# Fitting a minibinder to a bacterial DUF1643 protein

A single tryptophan sits among the loops and helices of the site studied here, on a bacterial DUF1643 domain-containing protein. Its partner is a 70-residue minibinder. All structures are computer models, and every binding effect is predicted from them rather than measured.

Target: MLATEKSIIRTEAIFSGDRLHRYLLRKEWDKNKKKSMVIMINPSSADGLIIDHTTMYVVNNLSKLEFGSVDIVNIFSKINIRISTKDNTDGLVDGENDSQILKSAIKVDSIIIAWGKVDENNKKIKERQEEVLKLLEEHKDKFYIIEDSIGRAGFHPLAPQIRFGWNLKKISLEMEEKQEEENK

Starting binder: QKNSVNLSDDEIDYLFFLASMYHNWDEFLDSDKEYEDEWMDFETDDGQLVKVKVRAYKENGKLKYKVIPQ

Here is the predicted structure of the unmutated complex.
């Protein structure tokens, strides 16, 4: 007697017409399970067919948490860049990226902020992170971050501490930012 | 088997970006440790895969990084 498992992963990738921007990489493996969004910094090398290590860790860990799909989005949409403290943000993102993030946020059950702790010495990344959080203000009840087994949190999927085991911690990031602005 | 690598300023900047993204430093920031080191795999602009030791340290309460030569 054999035990057989069958599965299908449907992949959708949305690019700009010149393919210099990637706005969305969607993977769906179970339509009857929860839907997620994972937000990172800038697009990986994955596309409609190619699976990179980041995408592998995202899909495998979300499957273990009983999700059925993920919308992978980024705060910057430009492909094949290295983010630098020297460069301005012109051309790293456009309004279609924000539109695609919003379309995803409406449809998903959870929004997982997975961009790591890359903010203290890079003002342009910090400002863009704040812009995206403000963009998603009406969906903040869906916000989570990745936690390891000992309570550390705020990881990127490539972090060794959580590659093979995510916990999700529900959060609200906006309250700290609003209090700081009101006191000025 | 030497990991001696000359990294450009742009490569070092990107390495530190990756260090902050790939590692959670909250426990270190809350400790009395003066620094904490992590080995990182890094691909140079010319495509070489190297291992680099990155030191995180505190300066005026803020997290900073430097490369530790080997």
């Amino acid at each position: 007697m054999l035990a057989t498992e069958k599965s299908i992963i449907r992949t959708e990738a949305i690019f700009s017409g010149d393919r210099l921007h990637r706005y969305l990489l969607r993977k769906e493996w179970d339509k009857n399970k929860k839907k997620s969004m994972v937000i990172m910094i800038n697009p990986s090398s994955a596309d409609g067919l190619i699976i990179d290590h980041t995408t592998m860790y995202v899909v495998n860990n979300l499957s273990k948490l009983e999700f059925g799909s993920v919308d992978i989005v980024n705060i910057f949409s430009k492909i094949n860049i290295r983010i630098s403290t020297k460069d301005n943000t012109d051309g790293l993102v456009d309004g279609e990226n924000d539109s695609q993030i919003l379309k995803s946020a409406i449809k998903v059950d959870s929004i997982i902020i997975a961009w790591g702790k890359v903010d203290e010495n890079n003002k342009k990344i910090k400002e863009r992170q704040e812009e995206v959080l403000k963009l998603l203000e009406e969906h903040k009840d869906k916000f989570y971050i990745i936690e390891d087994s000992i309570g550390r949190a705020g990881f990127h999927p490539l972090a060794p501490q959580i590659r093979f085991g995510w916990n999700l911690k529900k959060i609200s990031l906006e309250m700290e930012e609003k209090q700081e602005e009101e006191n000025k | 088997q030497k990991n001696s690598v000359n990294l450009s300023d742009d490569e070092i900047d990107y390495l530190f970006f990756l260090a902050s993204m790939y590692h959670n430093w909250d426990e270190f920031l809350d400790s009395d440790k003066e620094y904490e080191d992590e080995w990182m795999d890094f691909e140079t602009d010319d495509g070489q895969l190297v291992k680099v030791k990155v030191r995180a340290y505190k300066e005026n309460g803020k997290l900073k990084y430097k490369v530790i030569p080997q």

Each variant mutates the baseline, the best binder so far. The starting binder has no reliable placement on the target.

## S20Q/N24E

Problem: Binder S20 in helix 1 and N24 in helix 2 have no assignable contacts. What do a longer amide and an acid do?

Solution: Predicted binding is about the same, and the placement stays uncertain. Neither mutation is kept.

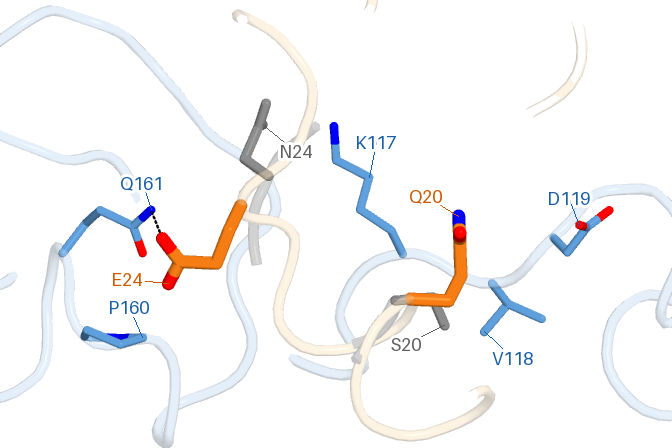
S20Q/N24E near target K117 and Q161, with the old binder overlaid on the new pose, old side chains gray, new ones orange and target residues blue. Here and below, any dashes link polar atoms that lie close in one sampled model; the text follows the consensus of the predictions, so the two can differ.

## Y14D/F17R

Problem: Binder Y14 and F17, in helix 1, also lack defined partners. What if both become charged?

Solution: Predicted affinity falls. Without a trustworthy pose, contacts cannot explain why.

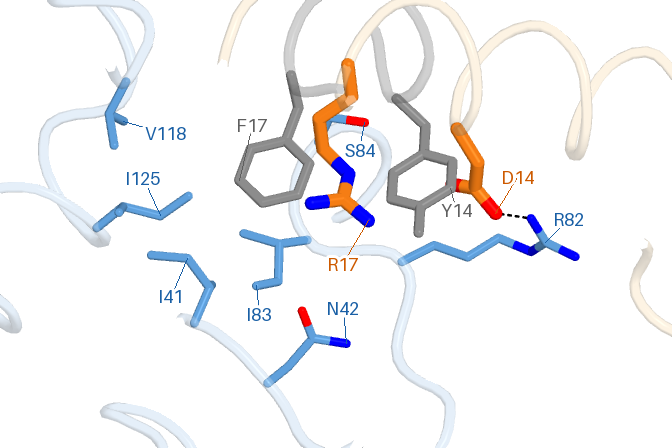
Y14D/F17R near target R82, I83 and V118.

## S20N/D45E

Problem: With the binder still unplaced, what happens when S20 becomes an amide and loop residue D45 a longer acid?

Solution: Predicted binding is stronger, and this becomes the baseline. A pose emerges in which N20 hydrogen-bonds to the backbone of target K117 and E45 rests against target R82. Extra reach at either position may be responsible.

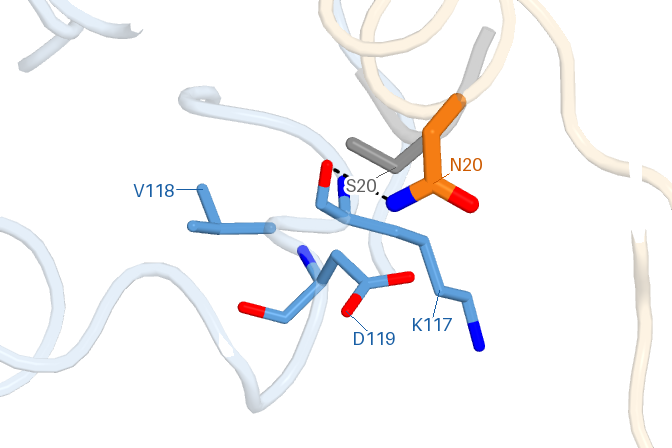
S20N beside target K117, V118 and D119.

## S4A/L29N

Problem: Binder S4, in a loop, and L29, in helix 2, make no consistent target contact. Does replacing them matter?

Solution: Computed binding holds level, so the baseline stands. N29 hydrogen-bonds to the backbone of target K184, a chain end perhaps too mobile to offer much.

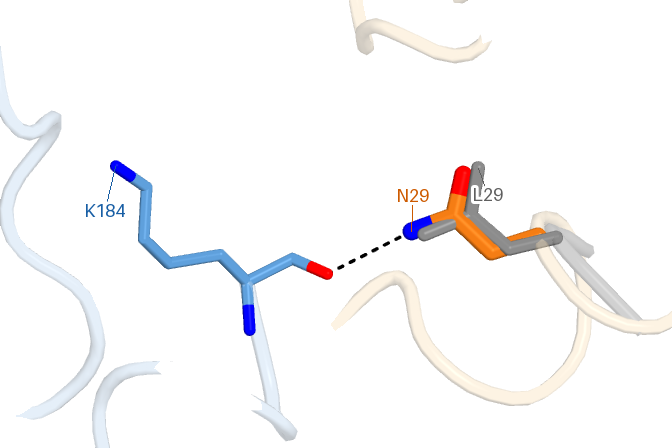
L29N beside target K184.

## Y14N

Problem: Binder Y14 lies against target R82. How does a small amide fare there?

Solution: The variant is predicted to bind more weakly, and its pose becomes uncertain. The ring probably gives arginine a broad surface that asparagine cannot supply.

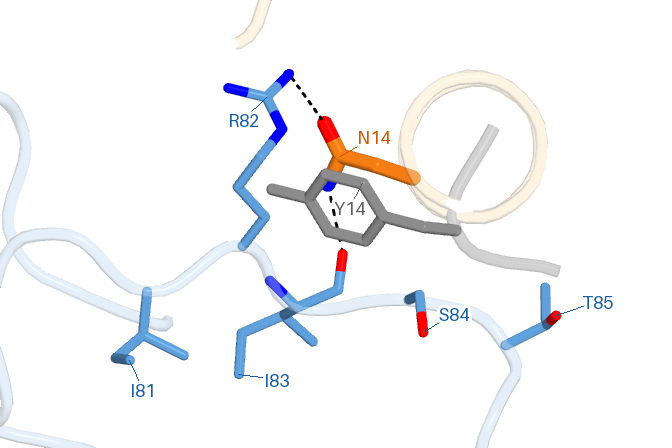
Y14N near target R82, I83 and S84.

## N24Y

Problem: Binder N24 touches target F155, and its backbone hydrogen-bonds to target Q161. What does tyrosine do here?

Solution: Predicted affinity rises, and N24Y joins the baseline. Y24 lies against target R152 and F155. Elsewhere, binder D10 gains a salt bridge to target K86 and binder Y14 reaches target I83, while binder D13 and F17 lose target S84. The gain may reflect the ring or this wider shift.

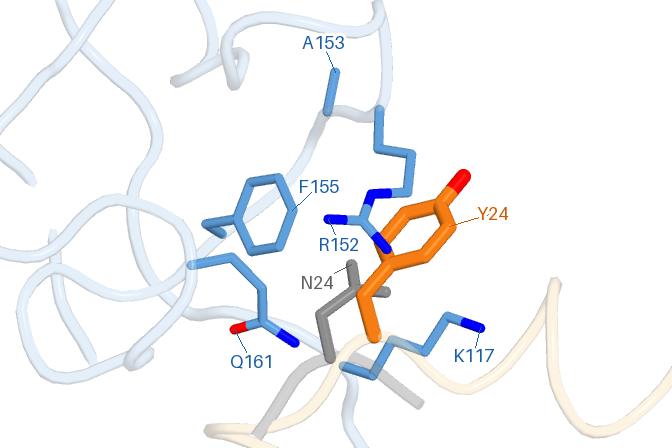
N24Y near target R152, F155 and Q161.

## H23S/Y24I

Problem: Binder loop residue H23 touches target P160, while Y24 meets target R152 and F155. What follows from shrinking both?

Solution: Computed binding goes up sharply, giving a new baseline. S23 contacts target F155 and hydrogen-bonds through its backbone to target Q161, while I24 has no lasting partner. Binder D13 and F17 regain target S84, binder D10 trades target K86 for T85, and binder Y14 leaves target I83. Serine may seat the loop better, though neither mutation is tested alone.

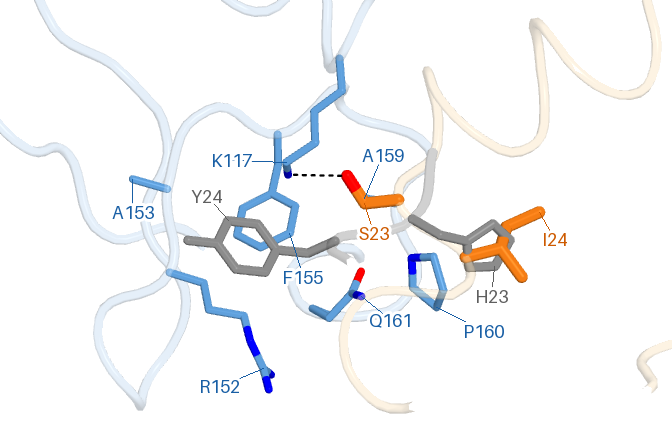
H23S/Y24I near target R152, F155, P160 and Q161.

## Y14H/M21Q

Problem: In helix 1, binder Y14 touches target R82, while M21 touches target H156 and shares a backbone hydrogen bond with target K117. How do more polar replacements fare?

Solution: Predicted binding is weaker. H14 contacts target R82 and I83 and hydrogen-bonds to the I83 backbone; Q21 keeps target H156 and bonds to the backbone of target W115. These bonds may not repay the cost of stripping water from polar groups.

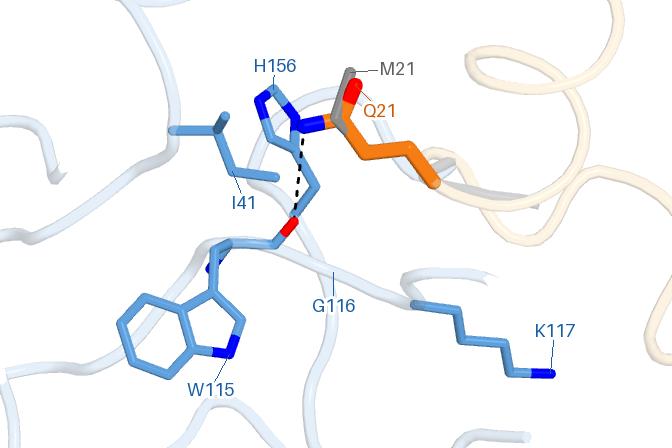
M21Q near target W115, K117 and H156.

## Y14H/E43L

Problem: Binder Y14 rests on target R82, which also hydrogen-bonds to the backbone of binder E43 in strand 1. What if histidine at 14 comes with leucine at 43?

Solution: The pair is predicted to be harmful. L43 preserves the backbone bond, and H14 again adds contacts with target I83. Both histidine variants lose ground, suggesting that tyrosine fits better, although removing an acid near arginine could also matter.

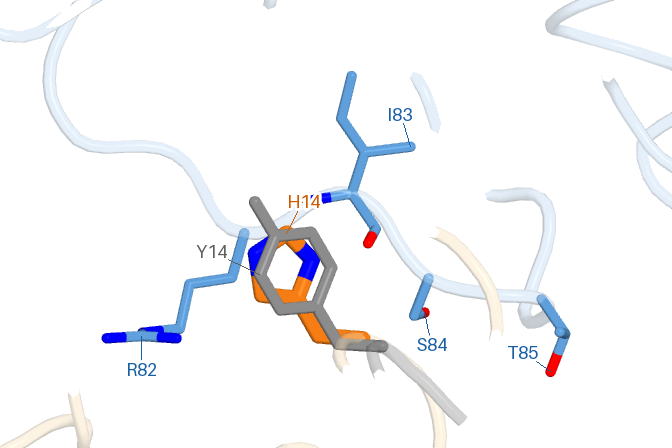
Y14H beside target R82 and I83.

## D30E

Problem: Binder D30, in helix 2, forms a salt bridge with target R152. Does the acid's length matter?

Solution: The mutation is predicted to be harmless, but is not adopted. E30 keeps the bridge, presumably because flexible arginine accommodates either length.

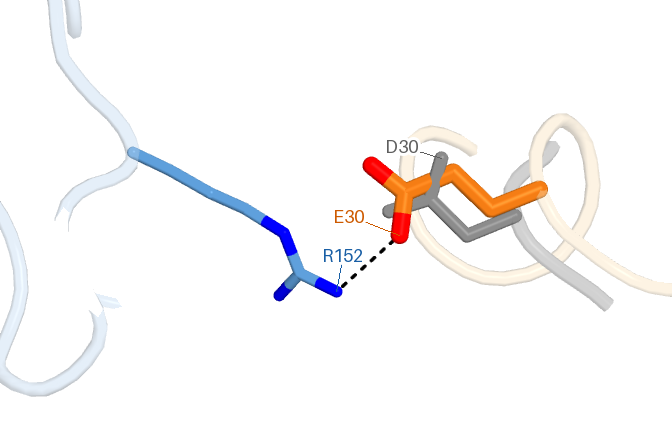
D30E beside target R152.

## F17N/E45D

Problem: Binder F17 nestles among target I83, S84, V118, N122 and I125, and binder E45 touches target R82. What do smaller side chains do?

Solution: Predicted affinity falls steeply. N17 makes only a hydrogen bond to the backbone of target I83, while D45 forms a salt bridge with target R82. Emptying a partly hydrophobic pocket is a likely cost, but E45D may contribute.

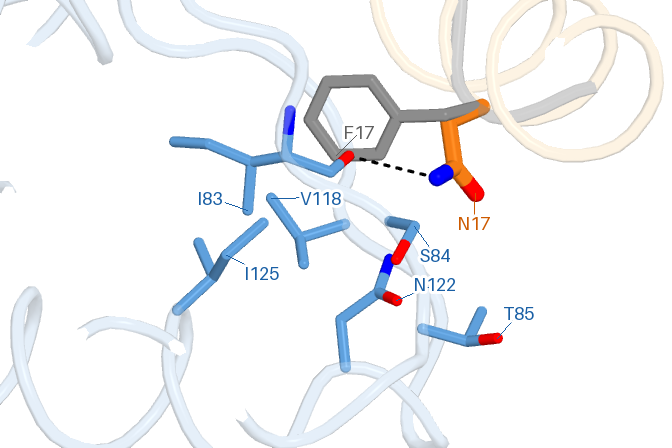
F17N among target I83, V118, N122 and I125.

## S23G

Problem: Binder S23 touches target F155, and its backbone bonds to target Q161. What happens without its side chain?

Solution: The variant is predicted to bind far more weakly. G23 retains the backbone bond but loses target F155. Lost packing and a floppier loop are both plausible causes.

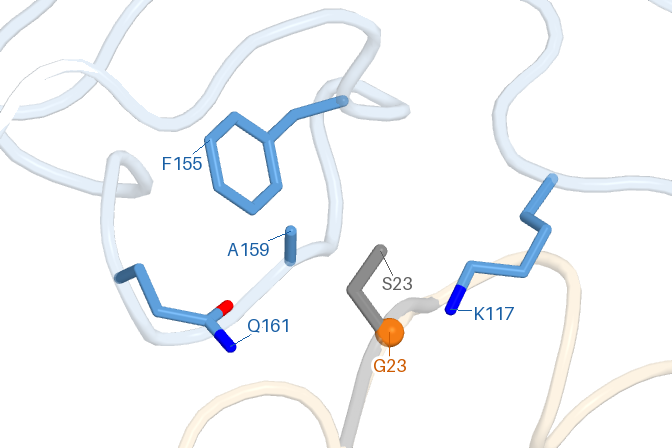
S23G near target F155 and Q161.

## N20W

Problem: In this baseline, binder N20 only grazes target K117 and D119. What does a large ring do there?

Solution: Computed binding goes down. W20 presses against both residues, perhaps shielding charges that prefer water.

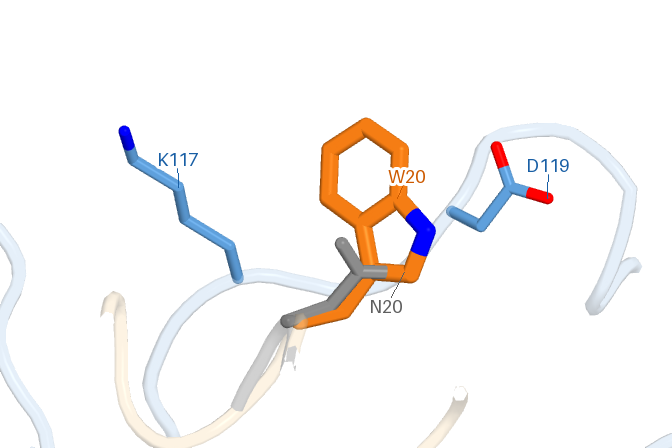
N20W beside target K117 and D119.

## N20S/E45D

Problem: Binder N20 brushes target K117 and D119, and binder E45 leans on target R82. What if both revert to their starting identities?

Solution: Predicted binding is much weaker. S20 skims target K117, D45 forms a salt bridge with target R82, and helix 1 contacts shift around target T85 and K86. The contacts do not readily explain the loss. Both E45D variants fare badly, hinting that length matters here, but neither isolates it.

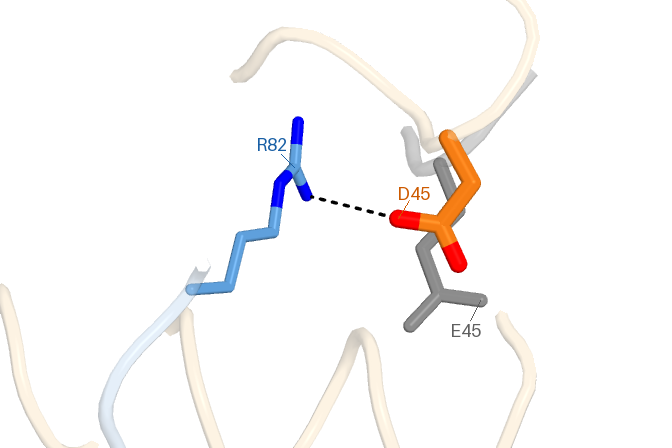
E45D beside target R82.

## E27D

Problem: Binder E27, in helix 2, scarcely reaches target R152. How does a shorter acid compare?

Solution: Predicted affinity is essentially unchanged, and E27 stays. D27 forms a salt bridge with target R152, possibly adding little because binder D30 already pairs with it.

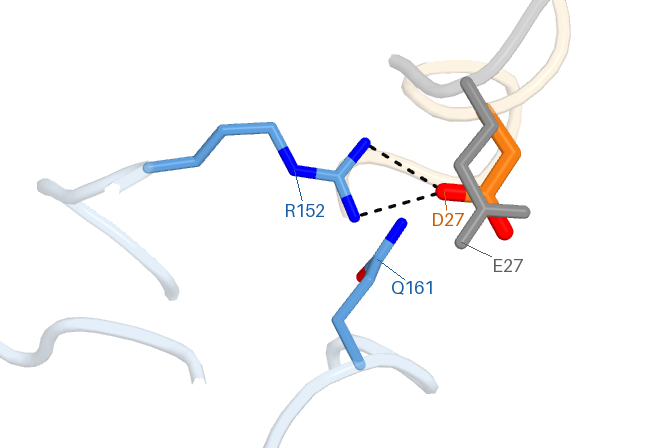
E27D near target R152 and Q161.

## F17I/D30Y

Problem: Binder F17 fills the pocket between target I83 and I125, and binder D30 pairs with target R152. What do a branched side chain and a ring do in their places?

Solution: Computed binding goes down. I17 touches target I83, S84 and T85 but misses V118, N122 and I125. Y30 contacts target R152 without a salt bridge. Either loss could account for the drop.

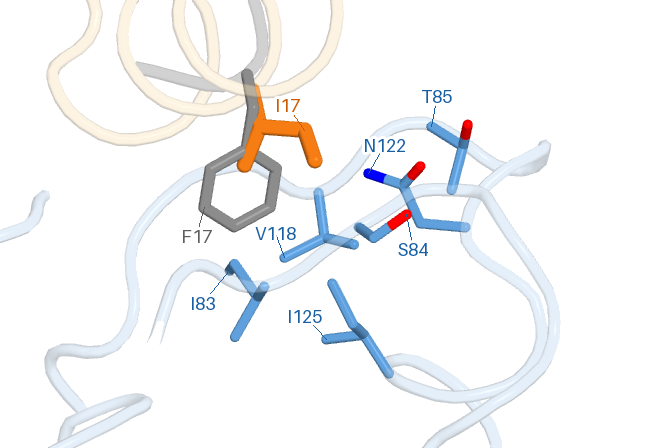
F17I among target I83, T85, V118 and I125.

## What this target wants

The best design is the baseline reached with H23S/Y24I, carrying S20N/H23S/N24I/D45E relative to the start. Its modelled interface is confident, and it is predicted to bind far more tightly than the starting binder.

Final binder: QKNSVNLSDDEIDYLFFLANMYSIWDEFLDSDKEYEDEWMDFETEDGQLVKVKVRAYKENGKLKYKVIPQ

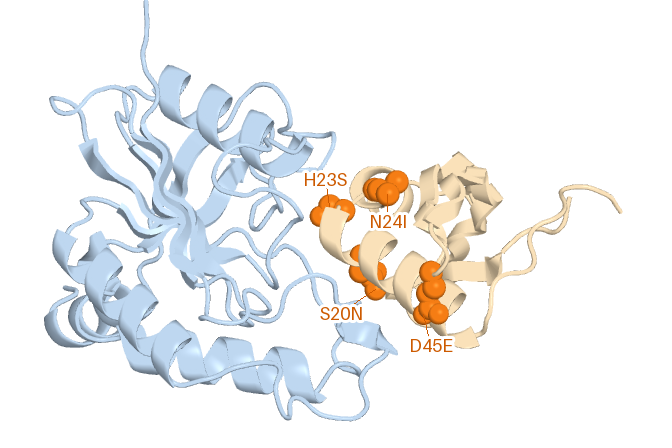
The final complex, with the target pale blue, the binder pale orange and side chains that differ from the start as orange spheres.

Binder helix 1 carries much of the interface. The predictions favor phenylalanine at 17, reaching target V118 and I125, and tyrosine at 14 against target R82. Binder M21 and Y22 cover target H156, while binder D10 and D13 meet target T85 and S84.

Beyond that helix, they favor serine at 23 against target F155, alongside isoleucine at 24. Binder acids at 26 and 30 pair with target K117 and R152, and either length serves at 30. Glutamate at 45, beside target R82, is favored together with asparagine at 20.

The predictions argue against glycine at 23, tryptophan at 20, and small polar replacements for the rings at 14 and 17. An added hydrogen bond or salt bridge is no guarantee of stronger predicted binding.